# Exploring a minibinder interface with a Cronobacter Ea22-like protein

The target was an ead/Ea22-like family protein from Cronobacter. Its site consisted of strands and adjoining loops, which two helices of a 63-residue minibinder faced.

Target sequence: MTDTAKLKAAALAATPGPWVEARGEVTTADYEVDGGIYLDHICNCEIIGTESPNAEFIALANPAAVLDLIAALEAKDARIAELEARTVSVKLPEPATEGGRGYRQKVIWALQGAFFDAGINLETGGEA

Starting binder: SGSYEANLQVLRERAQKRLDDGDTLEEAIRHAFGYVRAQNPPEENEFLEAVAKRVTEEVRAAQ

Predicted complex (target, then binder):
Amino acid sequence: MTDTAKLKAAALAATPGPWVEARGEVTTADYEVDGGIYLDHICNCEIIGTESPNAEFIALANPAAVLDLIAALEAKDARIAELEARTVSVKLPEPATEGGRGYRQKVIWALQGAFFDAGINLETGGEA
Amino acid sequence: SGSYEANLQVLRERAQKRLDDGDTLEEAIRHAFGYVRAQNPPEENEFLEAVAKRVTEEVRAAQ
Repeated sequence: MTDTAKLKAAALAATPGPWVEARGEVTTADYEVDGGIYLDHICNCEIIGTESPNAEFIALANPAAVLDLIAALEAKDARIAELEARTVSVKLPEPATEGGRGYRQKVIWALQGAFFDAGINLETGGEA
Repeated sequence: SGSYEANLQVLRERAQKRLDDGDTLEEAIRHAFGYVRAQNPPEENEFLEAVAKRVTEEVRAAQ
């Protein structure tokens, strides 16, 4: 299980800015201060043959990328909660003095209409 | 932290490794400087810039 709160805190504390990889070294992208061009060192990773897949991954999983993913996850959680909270209103027919299959069918039709209007699939149980 | 000579040697070695791998001098120095700066307190940045300038001059003189 991913502890997103802990991950978010770590991303906020990490060196900001885009990260790049070159030959196993991960750094920030170049930035300018008072006419000079600098970068910050993040880490070195093992090179396997001519590649460093760990460094390539680390540069892609930079703090901004992690925070963007967490924000997207939070937005999707909020959308799910909104969908789960939705209600469908139905106006039920008045029962006759005698209940029966006719009234049950009218209730089913009212439910089908309400769910159709809400765009939600309705399935009813199959017994008599 | 370290002496001038220790940081000079580290920066020289890191820059040469980048040059051997095909970096331009400017790229090699930026990476080597970033590495030694990460190993030292930020108050030593001016001192480390002098070290980086020295290595830059050494490499240019050898070319």

On the target, the site combined charged residues (R23, E25, D30, D40), polar ones (T27, H41, N44) and a largely hydrophobic stretch (I37, Y38, L39). All structures and binding outcomes here were predictions, with no affinity measurements behind them. Each step made replacements in the parent, meaning the best binder up to that point.

## Step 1: R14→K, D23→E, Y35→W

Binder R14 formed a salt bridge with target E25 and a hydrogen bond with target N44. Binder D23 paired with target R23, while binder Y35 rested against target H41. Predicted binding was reduced. No reliable binding geometry emerged, so the cause stayed unclear.

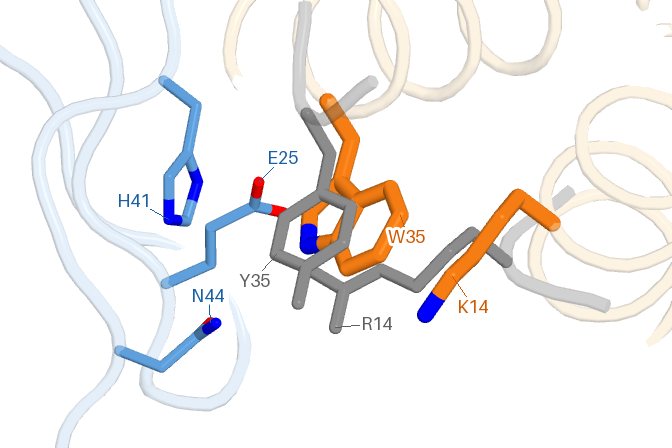
Y35→W and R14→K, with old side chains gray, new ones orange and target E25, H41 and N44 blue. Dashes in these pictures mark polar contacts in a single prediction; the discussion ignores those that don't recur across predictions.

## Step 2: R14→Y, R30→K, H31→Y

Binder R14 engaged target E25 and N44, binder R30 paired with target D30 while lying across I37 and L39, and binder H31 touched target L39. The replacements were predicted to stabilize the complex greatly, and all three were carried forward.

Y14 hydrogen-bonded to target E25 and N44 and lay against E25. K30 kept arginine's partners and added target Y38, while binder Y31 spanned target E25, T27 and L39. Binder D21 lost its packing against target R23 but kept the salt bridge. Broader coverage of the strands probably helped, though no single replacement could be credited.

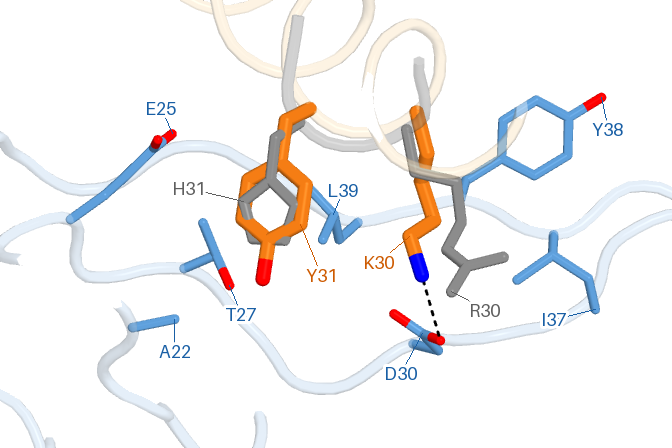
R30→K and H31→Y beside target E25, T27, D30, Y38 and L39.

## Step 3: R18→A, D23→N, A38→G

Binder R18 paired with target E25 but sat near the likewise positive target R23, the partner of binder D23. Binder A38 touched target H41. The predicted effect was strongly negative. Docking became uncertain, perhaps because salt bridges were removed and glycine loosened the second helix.

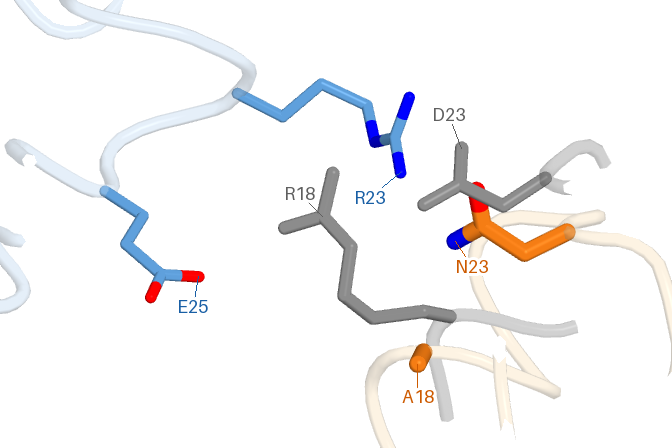
R18→A and D23→N overlaid on the parent's pose, near target R23 and E25.

## Step 4: Y14→R, R18→K, K30→R

Binder Y14 and R18 shared target E25, and binder K30 reached target D30 and the hydrophobic stretch. Predicted binding was sharply reduced, leaving no trustworthy arrangement. Undoing much of step 2 was a plausible cause.

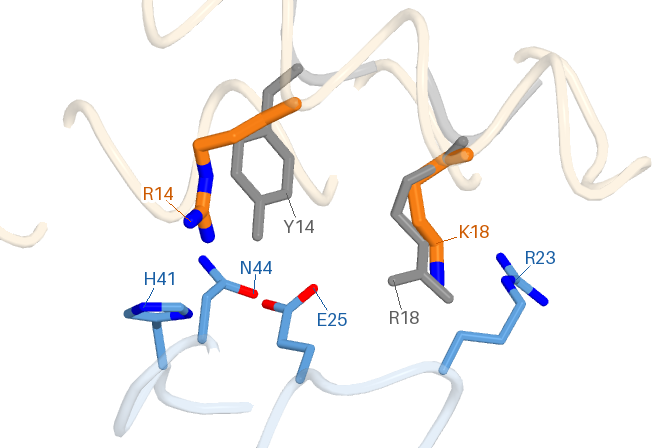
Y14→R and R18→K on the parent's pose, near target R23, E25 and N44.

## Step 5: Y14→R, K30→F, G34→I

Binder Y14 bonded to target E25 and N44, binder K30 paired with target D30, and binder G34 grazed target L39 and H41. This combination was predicted to be very harmful. The binder's placement was unresolved, but phenylalanine could not supply a salt bridge, and isoleucine may have crowded the target loop.

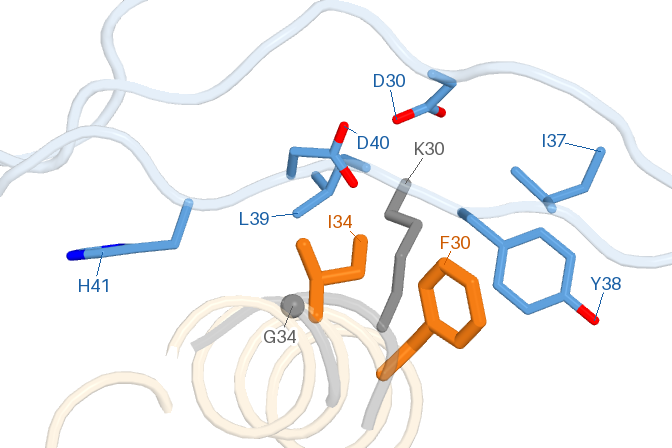
K30→F and G34→I on the parent's pose, near target D30, L39 and H41.

## Step 6: R18→Y, D21→Y, Y31→H

Binder R18 and D21 paired with target E25 and R23, respectively, while binder Y31 covered target E25, T27 and L39. Predicted binding was essentially unchanged, and the parent stayed.

Y18 and H31 both hydrogen-bonded to target E25, H31 still touched target L39, and Y21 leaned on target R23. The new hydrogen bonds may have offset the lost salt bridges and a close approach between binder E27 and target D30, both negative.

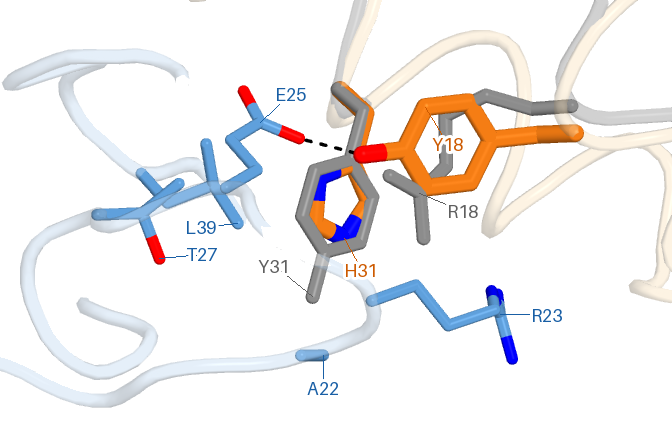
Y31→H and R18→Y beside target R23, E25, T27 and L39.

## Step 7: Y14→R, R18→S, Y31→I

All three original binder residues contacted target E25. Replacing them was predicted to destabilize the complex severely. No dependable structure resulted, possibly because the cluster around that glutamate had been dismantled.

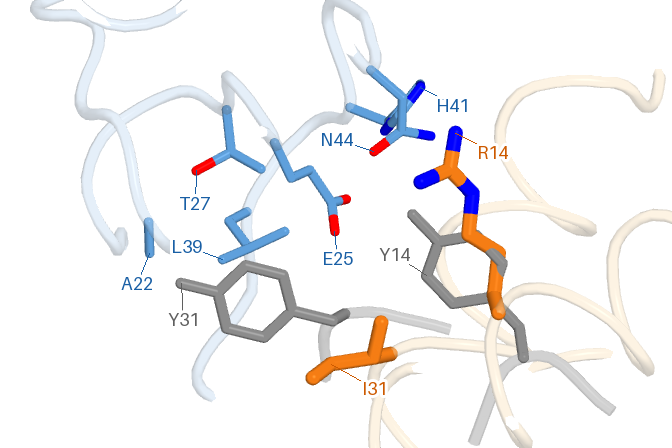
Y31→I and Y14→R on the parent's pose, near target E25, L39 and N44.

## Step 8: D23→E, F33→Y, G34→F

Binder D23 paired with target R23, binder F33 lay against target Y38, and binder G34 skimmed target L39 and H41. Predicted binding was greatly reduced. The geometry was uncertain, but a ring may not have fitted where glycine had been.

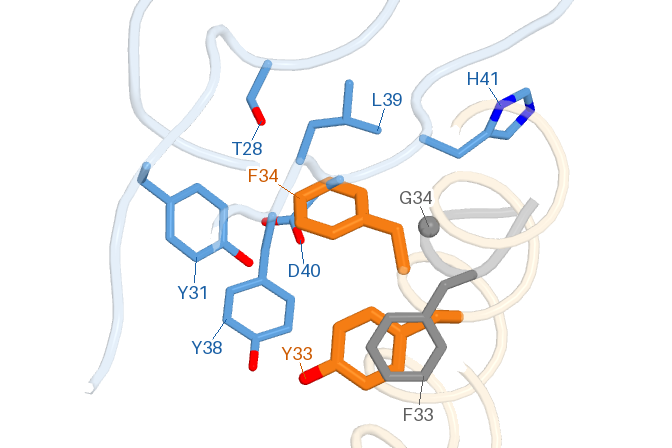
G34→F and F33→Y on the parent's pose, near target Y38, L39 and H41.

## Step 9: D23→K, G34→S, A38→Y

Binder D23 complemented target R23, while the small binder residues G34 and A38 faced target H41. The predicted effect was heavily negative, with no settled binding mode. Repulsion from target R23 and crowding near the histidine were both plausible.

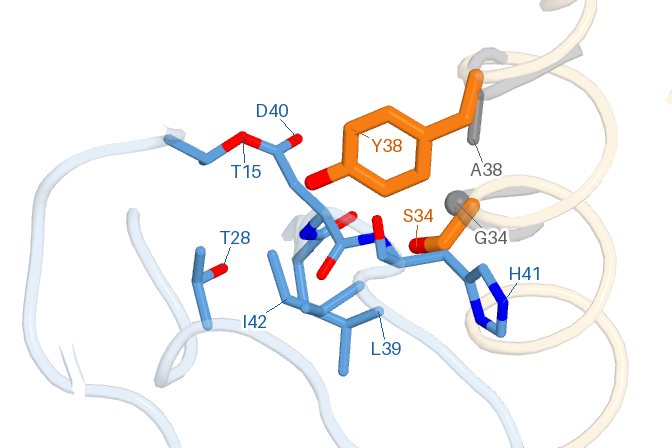
A38→Y and G34→S on the parent's pose, near target L39, D40 and H41.

## Step 10: Y14→F, R18→H, D23→K

Binder Y14 hydrogen-bonded to target E25 and N44, and binder R18 and D23 formed salt bridges with target E25 and R23, respectively. The set was predicted to be highly harmful. New contacts could not be assigned, but the missing hydroxyl and reversed charge were reasonable suspects.

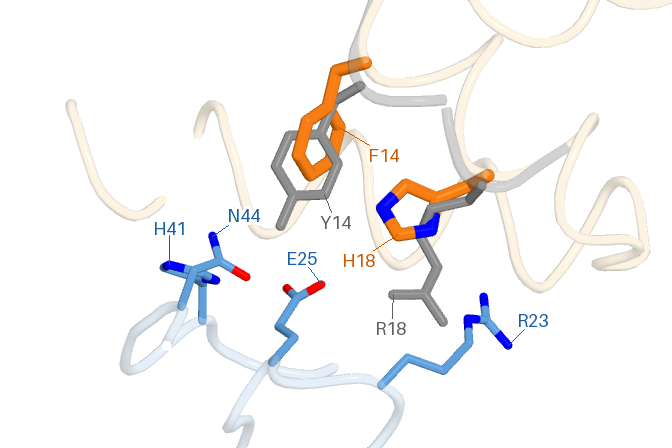
Y14→F and R18→H on the parent's pose, near target R23, E25 and N44.

## Step 11: R18→Y, D21→H, K30→R

The original residues formed salt bridges with target E25, R23 and D30, in that order. Predicted binding was much reduced, and the binder found no convincing position. Since step 6 had accommodated Y18, suspicion fell on H21, R30 or the combination.

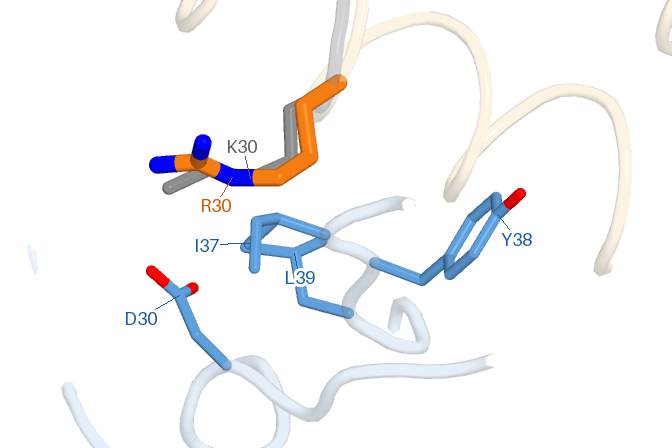
K30→R on the parent's pose, near target D30, I37, Y38 and L39.

## Step 12: D21→E, K30→N, F33→L

Binder D21 paired with target R23 and binder K30 with target D30, while K30 and binder F33 both touched target Y38. These replacements were predicted to destabilize the complex markedly. Docking was unreliable, perhaps because asparagine lacked lysine's charge and reach, and leucine offered no aromatic face.

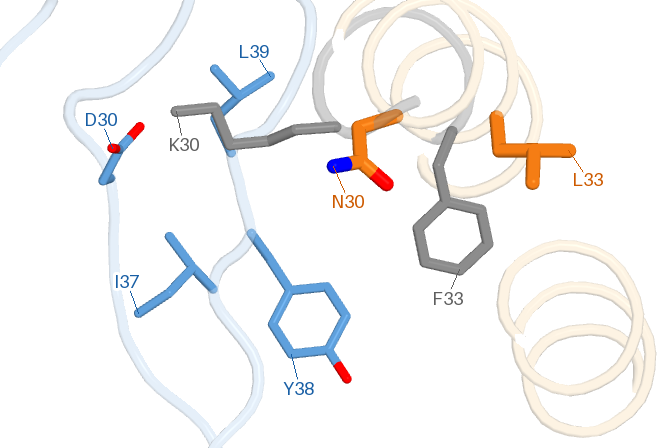
K30→N and F33→L on the parent's pose, near target D30 and Y38.

## Step 13: Y14→R, R18→K, F33→E

Binder Y14 and R18 held target E25, and binder F33 met target Y38. The predicted effect was strongly negative, with no credible interface. The first two replacements had also appeared in step 4, so glutamate could not be singled out.

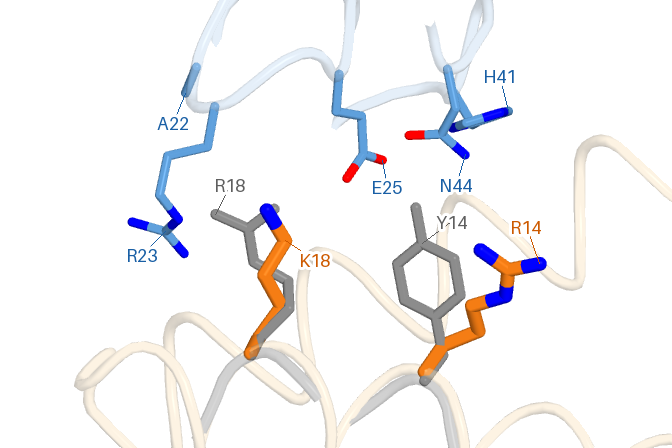
Y14→R and R18→K on the parent's pose, near target R23, E25 and N44.

## Step 14: G34→S, Y35→F, R37→K

Binder G34 and Y35 bordered target H41. Binder R37 paired with target D40 and hydrogen-bonded to the backbone of target L39. Predicted binding was greatly reduced. No firm geometry explained why, although lysine may have been unable to reproduce arginine's branched interactions.

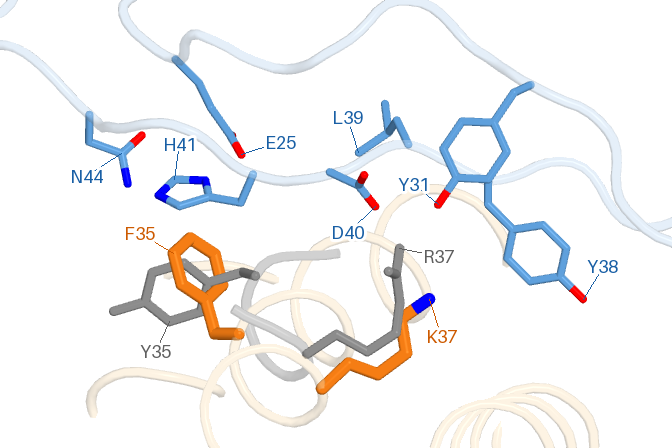
R37→K and Y35→F on the parent's pose, near target L39, D40 and H41.

## Step 15: K30→R, F33→V, A38→F

Binder K30 and F33 shared target Y38, while binder A38 abutted target H41. The changes were predicted to be very harmful. Placement was doubtful, but valine may have left a gap while phenylalanine overfilled alanine's space.

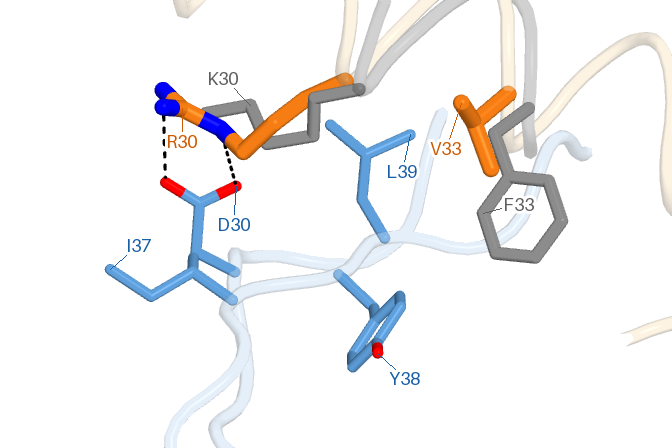
K30→R and F33→V beside target D30, I37, Y38 and L39.

## Step 16: Y14→R, K30→R, Y31→R

The two binder tyrosines lay against target E25, and binder K30 paired with target D30. Predicted binding was sharply reduced, without a well-defined complex. Apparently, positive charge near an acidic residue was no substitute for the parent's packing.

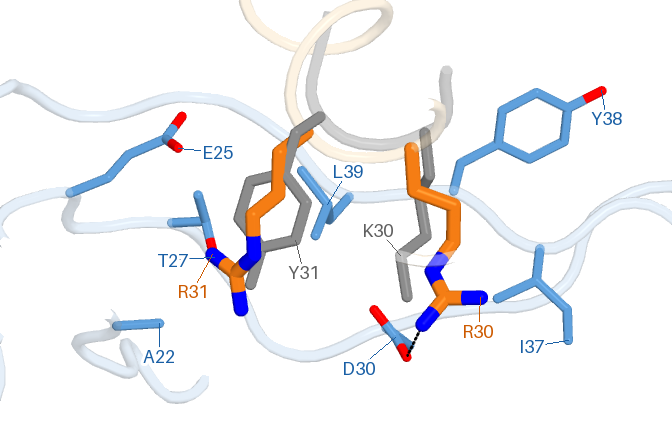
K30→R and Y31→R beside target E25, T27, D30 and L39.

## Step 17: D23→E, F33→L, R37→F

Binder D23 met target R23, binder F33 met target Y38, and binder R37 gripped target L39 and D40. The predicted effect was severely negative. The interface was unresolved, though losing arginine's charge and hydrogen-bond donors probably contributed.

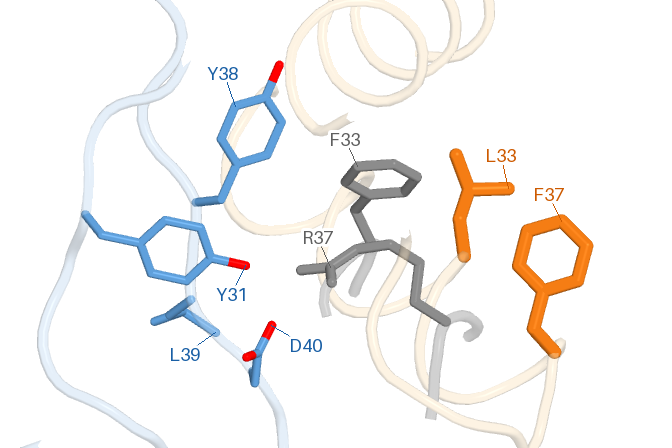
R37→F and F33→L on the parent's pose, near target Y38, L39 and D40.

## Step 18: Y14→R, R18→Y, Y31→H

The original residues surrounded target E25, with binder Y14 also reaching target N44. This trio was predicted to destabilize the complex substantially.

Y18 hydrogen-bonded to and rested on target E25, but R14 only brushed target E25 and N44, and H31 retained just target L39. Step 6 had included Y18 and H31 without a net penalty, which implicated the loss of Y14, although binder position 21 also differed.

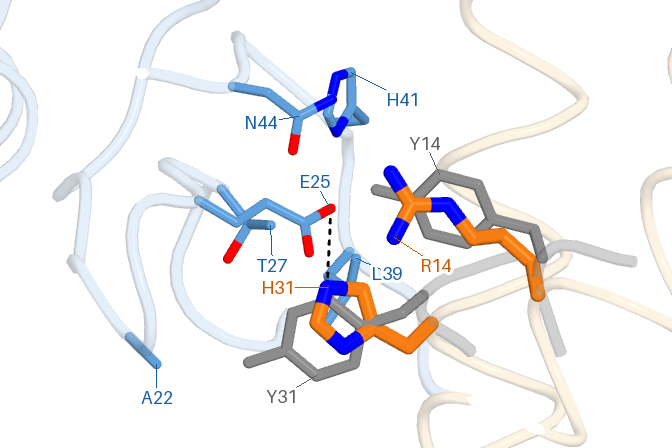
Y31→H and Y14→R beside target E25, L39 and N44.

## Step 19: L8→V, R18→H, A38→S

Binder L8 had no consistent target contact, binder R18 paired with target E25 close to target R23, and binder A38 touched target H41. Predicted binding was improved, and all three replacements were kept.

H18 hydrogen-bonded to target E25, S38 stayed against target H41, and binder D21 regained its packing with target R23. V8 made no lasting contact either. Histidine plausibly relieved the repulsion between arginines while still engaging the glutamate, but its contribution was not isolated.

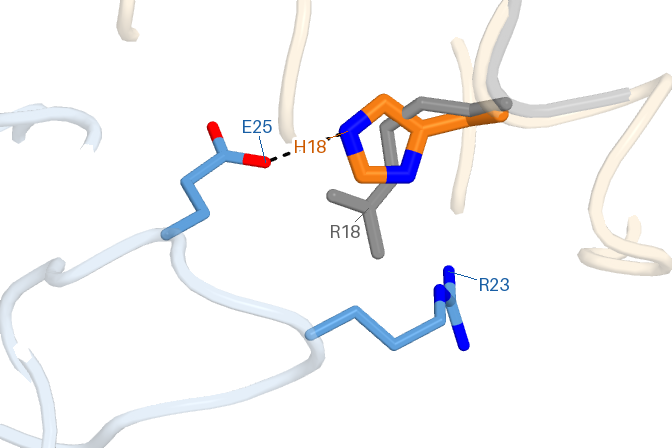
R18→H beside target R23 and E25.

## The resulting binder: L8→V, R14→Y, R18→H, R30→K, H31→Y, A38→S

The best design combined steps 2 and 19, and its predicted binding was greatly improved over the start, with a confidently modelled interface.

Final binder: SGSYEANVQVLREYAQKHLDDGDTLEEAIKYAFGYVRSQNPPEENEFLEAVAKRVTEEVRAAQ

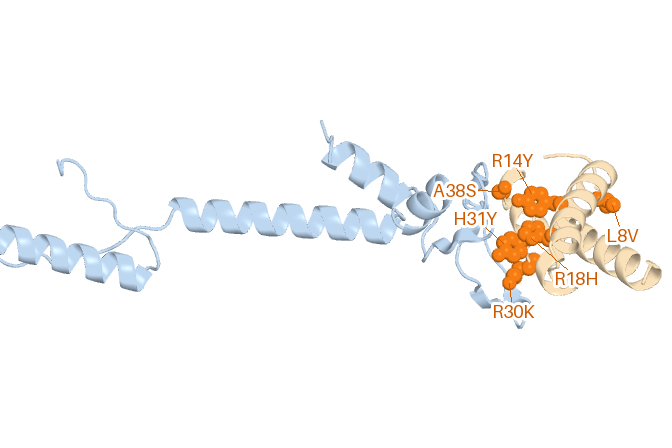
The final complex, with the target pale blue, the binder pale orange and side chains that differ from the start as orange spheres.

## What the predictions favored

Around target E25, the predictions favored rings with polar groups. Binder Y14 hydrogen-bonded to target E25 and N44, binder H18 also bonded to E25, and binder Y31 extended the packing to target T27 and L39. Acidic binder residues at 21 and 23 complemented target R23.

Along the binder's second helix, the preferred arrangement placed lysine at 30 across the hydrophobic stretch toward target D30, phenylalanine at 33 against target Y38, and arginine at 37 against target D40 and the L39 backbone. Target H41 was met by tyrosine at binder position 35, with glycine at 34 and a small residue at 38.

The disfavored combinations included those that restored arginine at binder position 14 or 30, put lysine at 23, added bulk at 34 or a ring at 38, or gave up F33 or R37. Because replacements always came in groups, these preferences remained inferences rather than rules for single residues.